# Mutations at the interface of a nanobody with a fungal Rav1 domain protein

A tryptophan on a helix was the most distinctive residue of the site, a largely hydrophobic surface bordered by acidic residues and a lysine-bearing loop. The target was a RAVE complex protein Rav1 C-terminal domain-containing protein from Fungi incertae sedis, possibly a single domain of it, and the binder was a nanobody (VHH).

Target sequence: MERKSIRDQLIQSIGFCPKDAIGWLYAARGFYKLKQFHMVIECVAPALRNERTKREGQHLLAFSLLNTSQPEAAAGAFFKSIGYGNDTDWQPLVELLMDNPKLKLT

Starting nanobody: EVQLVESGGGLVQPGGSLRLSCAASGFPLSKYIMSWVRQAPGKGLEWIGVILFNGRTNYNPSLKSLVTISRDNSKNTLYLQMNSLRAEDTATYYCARLFGSGYGGSGIGLSIWGQGTTVTVSS

In silico complex, binder last:
């Protein structure tokens, strides 16, 4: 099955496509506020590759994975987010692991 | 075989202090990220803090001034020191094993916790 490119999805949704990591972070942030977590996951990758944006980008990714029923990926993303300095992400990570004792981070 | 046993709970007056212990068996504490959490009656889990492989700690910002996590690797025991206790600190306190050592290591993802120890803060 072919998917629309993220560029096409953004043009349909907001009328433009971001050109740099900060623009992609703002798009992800906007979709997160709208609870469109699948769109956050689709558009956050450019923000994860830039030192200025990866900390918040990883935080948004982790919560979006949690909210789209991907607990193993969410746990890994929370752990990476903590490594970038998001210390408060220990709270959702610990809750996730204790609620899912058989969950693995491979 | 792997076990965590919390102890040291009980009744304490407001303003008092209490030290909880968590005895670990079946694994070395120093190779895992360990955590303290609590659950007040009828409420969800609240993260208190973690202690990392190298002994550094991170705390829930709302509790940071009231708690200290430490460990004694020779006794394989984790501690939670609580000060200036209030009625809202009444809860069952659990220690938890979160992650093993080693990047991408096989110990990650098999969290365990004990039965907990109950702290009641009442005058």
């Amino acid at each position: 099955m072919e998917r629309k490119s993220i560029r096409d999805q953004l043009i349909q949704s907001i009328g433009f496509c971001p050109k740099d990591a900060i623009g992609w972070l703002y798009a992800a942030r906007g979709f997160y506020k709208l609870k469109q977590f699948h769109m956050v996951i689709e558009c956050v990758a450019p923000a994860l590759r830039n030192e200025r944006t990866k900390r918040e980008g990883q935080h948004l990714l982790a919560f979006s994975l949690l909210n789209t029923s991907q607990p193993e990926a969410a746990a890994g993303a929370f752990f990476k987010s903590i490594g970038y300095g998001n210390d408060t992400d220990w709270q959702p990570l610990v809750e996730l692991l204790m609620d899912n004792p058989k969950l693995k981070l491979t | 075989e792997v076990q965590l046993v919390e102890s040291g709970g009980g009744l304490v007056q407001p303003g008092g202090s209490l030290r909880l212990s968590c005895a670990a068996s079946g694994f070395p504490l120093s190779k895992y990220i360990m955590s303290w959490v609590r659950q007040a009656p009828g409420k969800g889990l609240e993260w208190i803090g973690v202690i990392l492989f190298n002994g550094r700690t991170n705390y829930n910002p709302s509790l940071k001034s009231l708690v200290t996590i430490s460990r004694d690797n020779s006794k394989n025991t984790l501690y939670l020191q609580m000060n200036s206790l209030r009625a809202e600190d009444t809860a069952t306190y659990y220690c938890a094993r979160l992650f093993g050592s080693g990047y991408g290591g096989s110990g990650i993802g098999l969290s365990i916790w004990g039965q907990g120890t109950t702290v009641t803060v009442s005058s």

All structures and outcomes below were computed with a structural model and remain plausible but untested predictions. Residues were numbered sequentially along each chain, without an antibody numbering scheme.

At the start, target W90 was surrounded by binder I33, W47, V50, L52, N58 and L98, while the framework residues V37, L45 and W113 met target M98. Each candidate was built from, and compared with, the best design so far, termed the reference.

## F99->P/S111->Y

The candidate F99->P/S111->Y underperformed the reference in silico. In CDR3, F99 had rested against target F79, L93, L97 and L105, and S111 had hydrogen-bonded to the backbone of target L97. The candidate could not be placed reliably. Loss of the aromatic ring and crowding by tyrosine were both plausible causes.

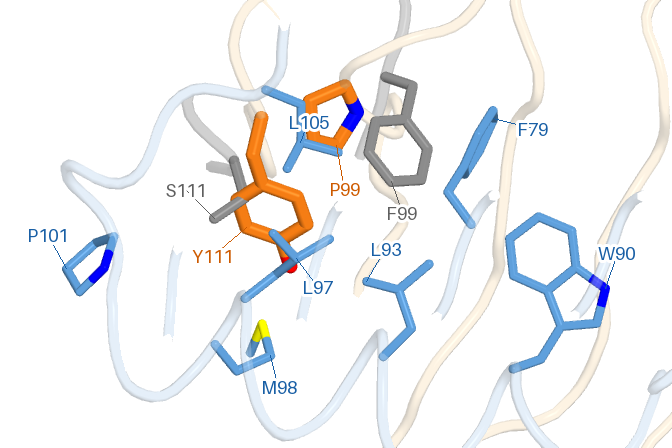
Binder F99->P/S111->Y near target F79, L93, L97 and L105, with old side chains in gray, new ones in orange and target residues in blue. Each close-up shows one of several predicted models, with close polar atoms joined by dashes; only those that persist from model to model count as bonds in the text.

## L52->F/L110->F

With L52->F/L110->F, the nanobody was predicted to bind far worse. L52 in CDR2 had lain against target W90, whereas L110 in CDR3 had only grazed target P101 and L103. No dependable binding mode emerged. Both positions stayed hydrophobic, so the size or shape of one or both rings may have been at fault.

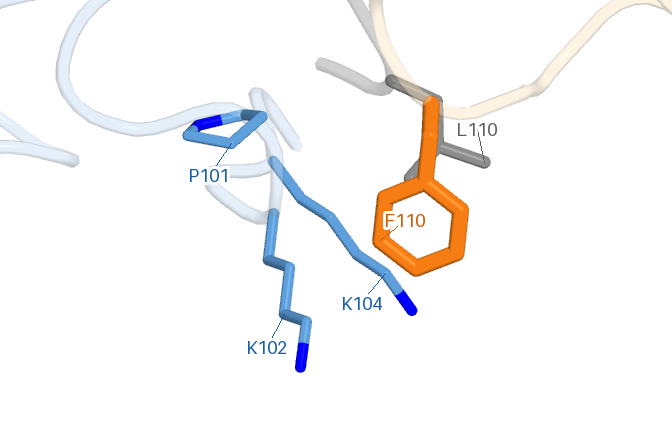
Binder L110->F, overlaid on the reference pose, beside target P101, K102 and K104.

## G105->L/G109->E

The CDR3 pair G105->L/G109->E was computed to be unfavorable. Binder G105 had made no lasting contact, and G109 had skimmed the target loop at P101, L103, K104 and L105. The new geometry was uncertain, but glycine permits backbone conformations that other residues resist, and CDR3 may have needed that freedom.

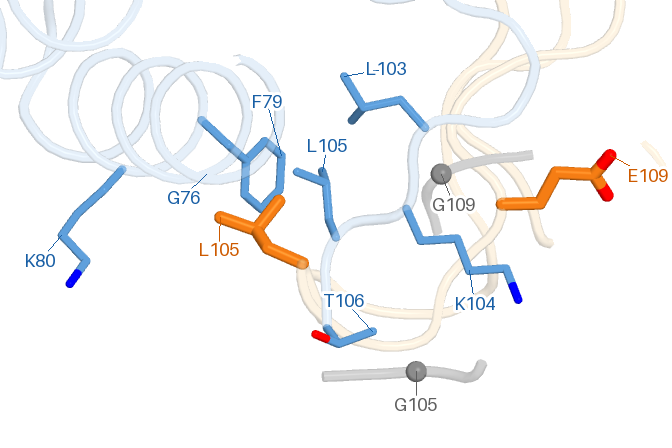
Binder G105->L/G109->E, superimposed on the reference pose, with target F79, L103, K104 and L105.

## S35->Y/V50->L

S35->Y/V50->L was predicted to diminish binding sharply. S35 in CDR1 had made marginal contact with target V94, and V50 in CDR2 had sat against target W90. Both replacements added volume facing the helix and may have overfilled the interface, although the modelled complex was too uncertain to show this.

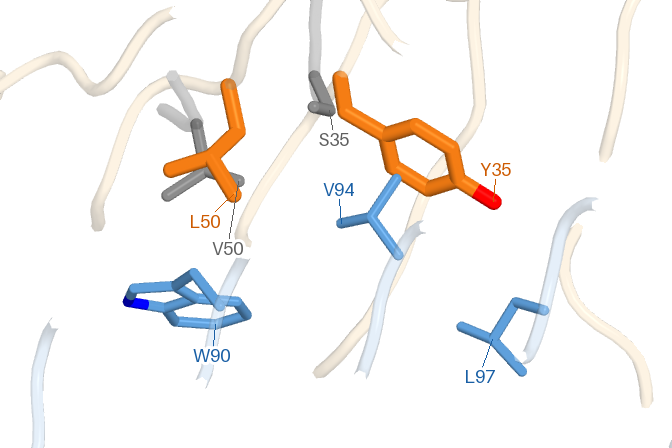
Binder S35->Y/V50->L with target W90, V94 and L97.

## V50->F/I108->T

The candidate V50->F/I108->T underperformed by a wide margin in silico. Binder V50 had adjoined target W90, and I108 in CDR3 had brushed target K104 and L105. No trustworthy arrangement was found. Phenylalanine may have lacked room beside the indole, though the more polar threonine could also have contributed.

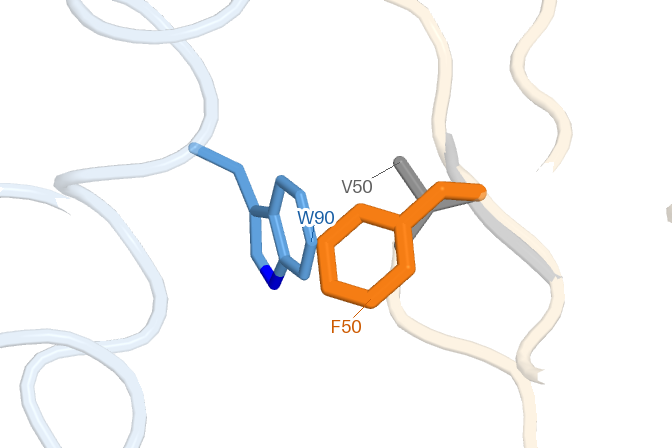
Binder V50->F, laid onto the reference pose, next to target W90.

## L98->V/I108->V

Two conservative CDR3 mutations, L98->V/I108->V, were computed to be unfavorable. Binder L98 had reached target W90, and I108 had lightly touched target K104 and L105. The new contacts could not be assigned. Each valine was one carbon smaller than the residue it replaced and perhaps fell short of the target.

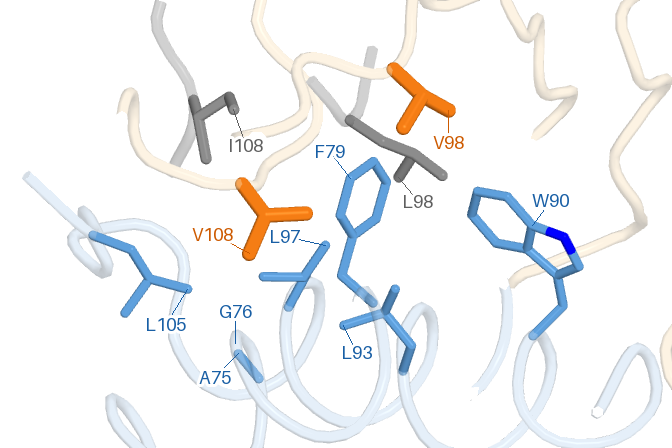
Binder L98->V/I108->V among target F79, W90, L97 and L105.

## I33->Q/G105->I

A nanobody carrying I33->Q/G105->I was predicted to bind worse, so the starting design remained the reference. I33 in CDR1 had bridged target F79 and W90, while binder G105 had no regular partner. The candidate's placement was unresolved. A polar amide probably suited the two aromatic rings less well, and isoleucine may have restricted CDR3.

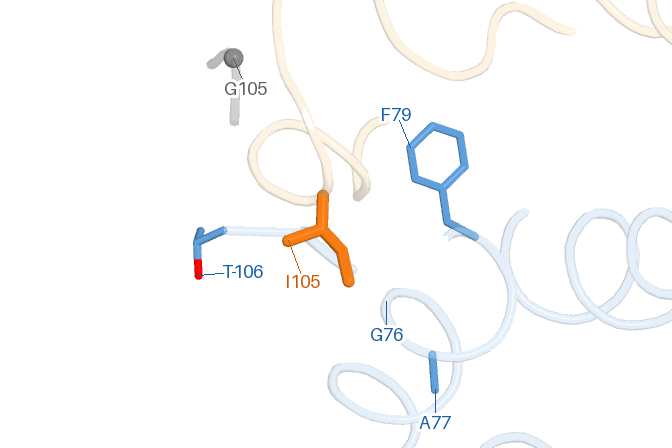
Binder G105->I, overlaid on the reference pose, near target G76, A77, F79 and T106.

## Y103->P/L110->N

Y103->P/L110->N outperformed the reference in silico, and both CDR3 mutations were carried forward. Binder position 103 made no persistent contact before or after. N110, like the leucine, only grazed target P101 and L103, but now also brushed K102 and K104. In the framework, V37 moved from target M98 to V94, and L45 gained target V94 and E95.

These small changes did not clearly explain the result. Proline may have steadied CDR3, and asparagine may have suited the target's lysines better than leucine did.

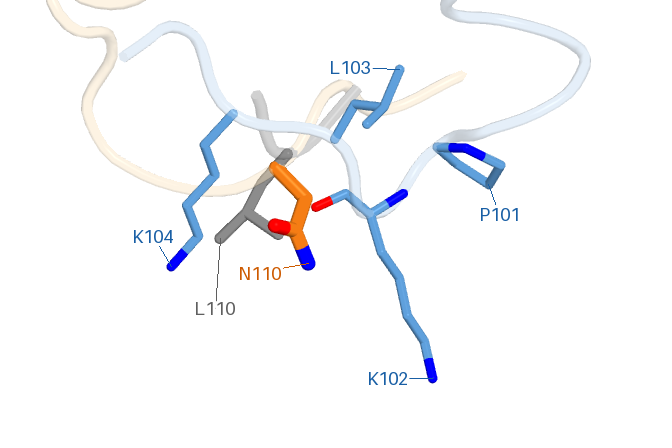
Binder L110->N alongside target P101, K102, L103 and K104.

## V50->W/S111->E

The pair V50->W/S111->E was computed to be strongly unfavorable. In the new reference, binder V50 still met target W90, and the backbone of S111 hydrogen-bonded to that of target P101. The candidate had no credible docked position. A second indole may have crowded target W90, and glutamate would have brought charge to a largely nonpolar patch.

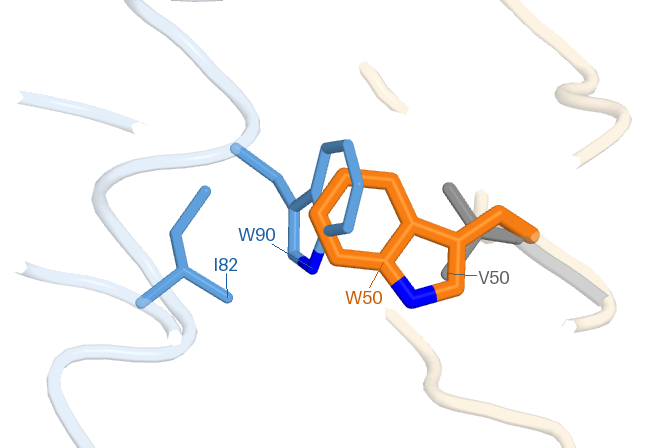
Binder V50->W, superimposed on the reference pose, with target I82 and W90.

## S106->D/S111->W

S106->D/S111->W was predicted to diminish binding greatly. S106 in CDR3 had formed no stable contact, whereas S111 had supplied the backbone bond to target P101. The fate of that bond could not be determined. As with tyrosine and glutamate earlier, the side chain at binder position 111 may have been too large.

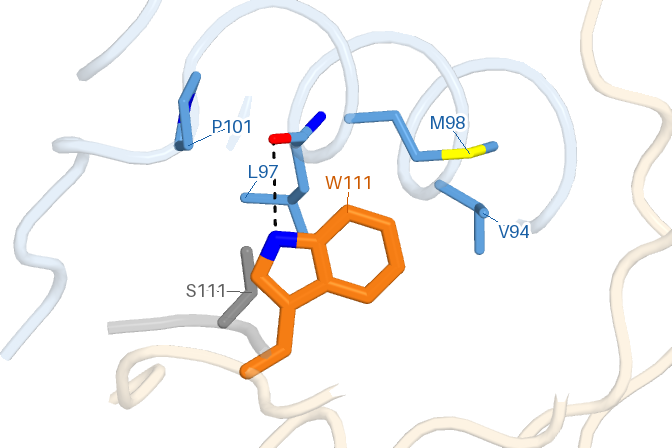
Binder S111->W near target V94, L97, M98 and P101.

## S101->L/S111->T

The candidate S101->L/S111->T was predicted to bind better and became the reference. Binder T111 kept the backbone bond to target P101 and additionally nestled against target L97, M98 and P101. In CDR3, L101 just reached target F79, where serine had made no consistent contact. Binder V37 returned from target V94 to M98, and L45 lost target V94 and E95.

Threonine's extra methyl group plausibly filled a hydrophobic recess too small for the bulkier substitutions, although its effect was not separated from that of the leucine.

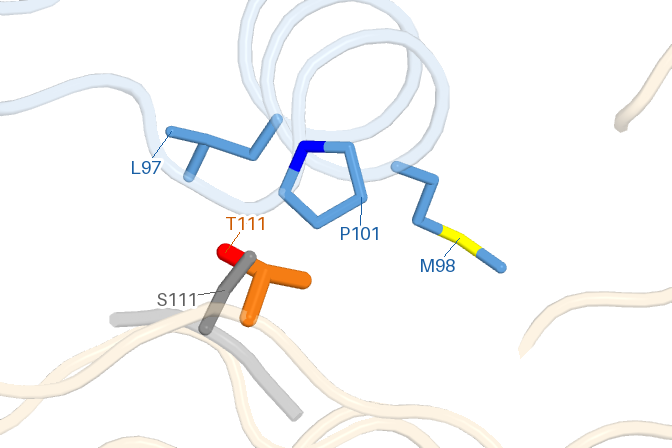
Binder S111->T with target L97, M98 and P101.

## A96->V/G107->E

In silico, A96->V/G107->E underperformed severely. At the base of CDR3, A96 had lightly touched target M98, and farther along G107 had skimmed target K104 and L105. No reliable complex was obtained. Such light contacts evidently did not guarantee tolerance of larger side chains, and either mutation could have distorted the loop.

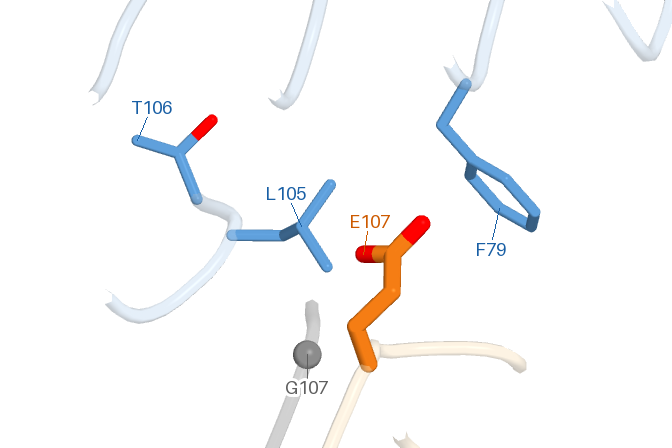
Binder G107->E beside target F79, L105 and T106.

## L52->Y/G107->S

L52->Y/G107->S was predicted to boost binding greatly, and both mutations entered the reference. Binder L52 had by then retained only slight contact with target W90, whereas Y52 both lay against it and hydrogen-bonded to it. Binder S107 replaced glycine's glancing contacts with packing against target L105 and a hydrogen bond to its backbone. Binder W47 also gained contact with target V94, as did F99 with target W90, and the backbone of binder G109 bonded to target K104.

The two new hydroxyl groups may have secured separate parts of the site. The earlier result with phenylalanine at binder position 52 was consistent with a role for tyrosine's hydroxyl, but the accompanying mutations differed.

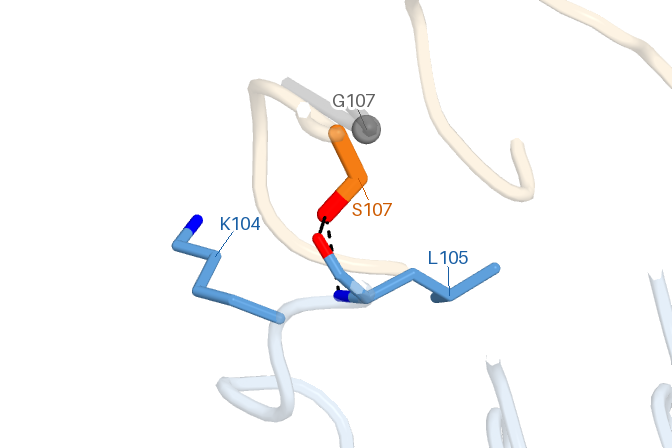
Binder G107->S next to target K104 and L105.

## I33->W/V50->Y

The aromatic pair I33->W/V50->Y was computed to be highly unfavorable. Both original binder residues had contacted target W90, and I33 had also met target F79. The candidate's orientation was ill defined. Two more large rings probably could not fit around an already enclosed tryptophan.

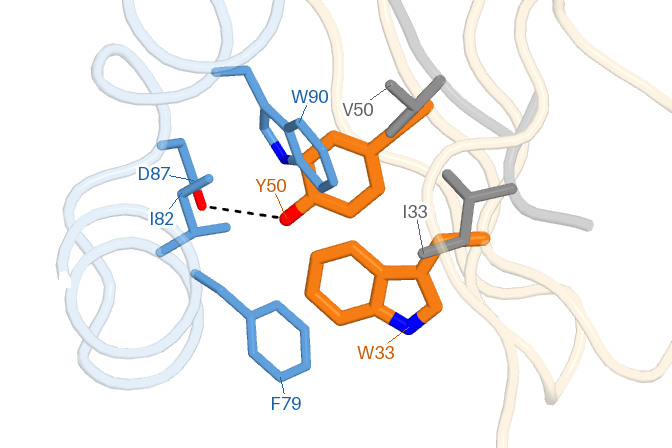
Binder I33->W/V50->Y among target F79, I82, D87 and W90.

## V50->L/N58->H

With V50->L/N58->H in CDR2, the nanobody was predicted to bind much worse. L50 still contacted target W90, and H58 stayed against target D87 but lacked asparagine's hydrogen bond to it. Binder I33, W47 and L98 lost contact with target F79, D87 and L97, respectively, while binder A96 gained target M98. The missing bond may have been costly, and the scattered losses suggested that the larger residues had shifted the interface.

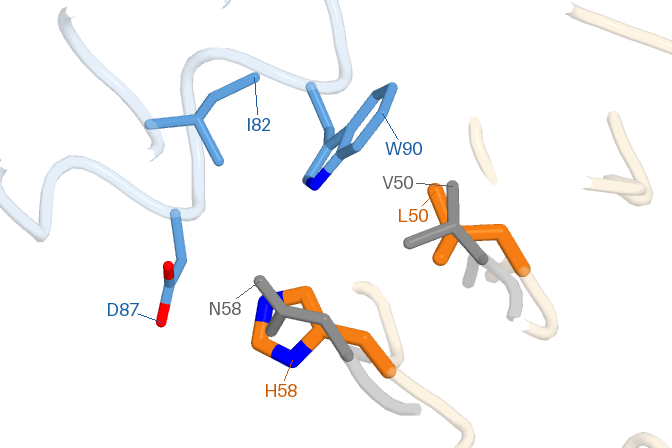
Binder V50->L/N58->H with target I82, D87 and W90.

## S107->R/T111->S

S107->R/T111->S underperformed the reference in silico. Binder R107 lay against target F79 and L105 but lost the hydrogen bond to the latter's backbone. S111 kept the bond to target P101 and regained one to the backbone of target L97, yet gave up threonine's packing. Binder G109 and N110 both lost their bonds to target K104.

In the framework, L45 gained target V94 and E95, and binder Y94 met target M98 as V37 left it. The new contacts apparently did not compensate for the looser hold on the target loop.

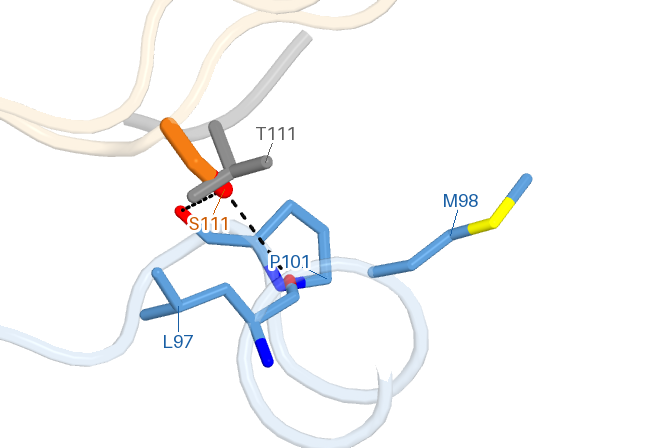
Binder T111->S near target L97, M98 and P101.

## V50->Q/Y52->P

V50->Q/Y52->P was predicted to diminish binding severely. Binder Q50 remained against target W90 and added a hydrogen bond to it, but P52 kept neither tyrosine's packing nor its bond. Binder N58 lost its packing against target D87, and the bonds from G109 and N110 to target K104 disappeared. Glutamine's new bond seemingly could not replace the aromatic ring, and proline may also have reshaped CDR2.

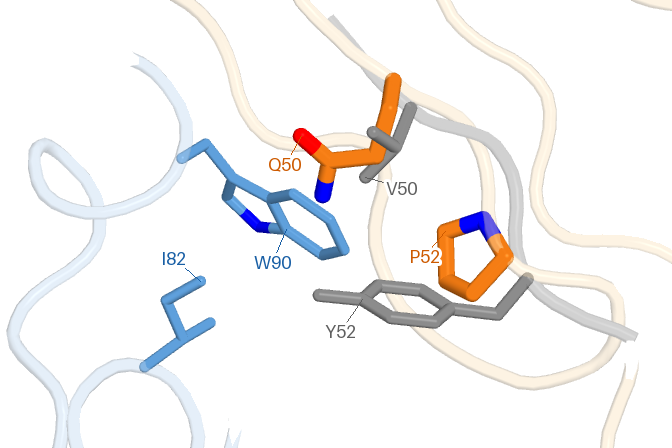
Binder V50->Q/Y52->P beside target I82 and W90.

## The resulting design and the preferences of the site

The best design combined L52->Y/S101->L/Y103->P/G107->S/L110->N/S111->T and was predicted to bind far better than the starting nanobody, with a confidently modelled interface.

Final nanobody: EVQLVESGGGLVQPGGSLRLSCAASGFPLSKYIMSWVRQAPGKGLEWIGVIYFNGRTNYNPSLKSLVTISRDNSKNTLYLQMNSLRAEDTATYYCARLFGLGPGGSSIGNTIWGQGTTVTVSS

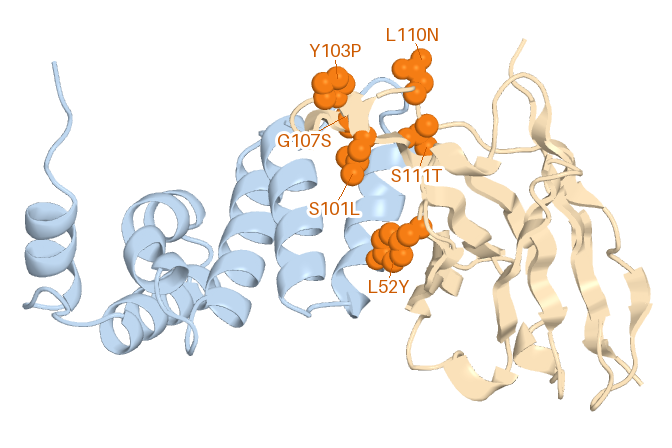
The whole final complex, with the target in pale blue, the binder in pale orange and side chains that differ from the start as orange spheres.

Because mutations came in pairs, preferences at single positions remained inferences. The predictions favored a close-fitting enclosure for target W90, formed by aliphatic binder residues at 33, 50 and 98 and aromatic ones at 47, 52 and 99, with Y52 adding a hydrogen bond. Nearby, they favored the amide of binder N58 against target D87, while hydrophobic V37, L45 and W113, which were never varied, covered target M98. Along the target loop from P101 to L105, they favored compact, hydrogen-bonding CDR3 residues: S107, G109 through its backbone, N110 and T111, which also packed against target L97 and M98.

The predictions disfavored every candidate that enlarged binder V50, whether with an aliphatic, aromatic or polar side chain. They also argued against replacing binder I33, L98 or F99, and against long or charged residues at binder positions 107, 109 and 111.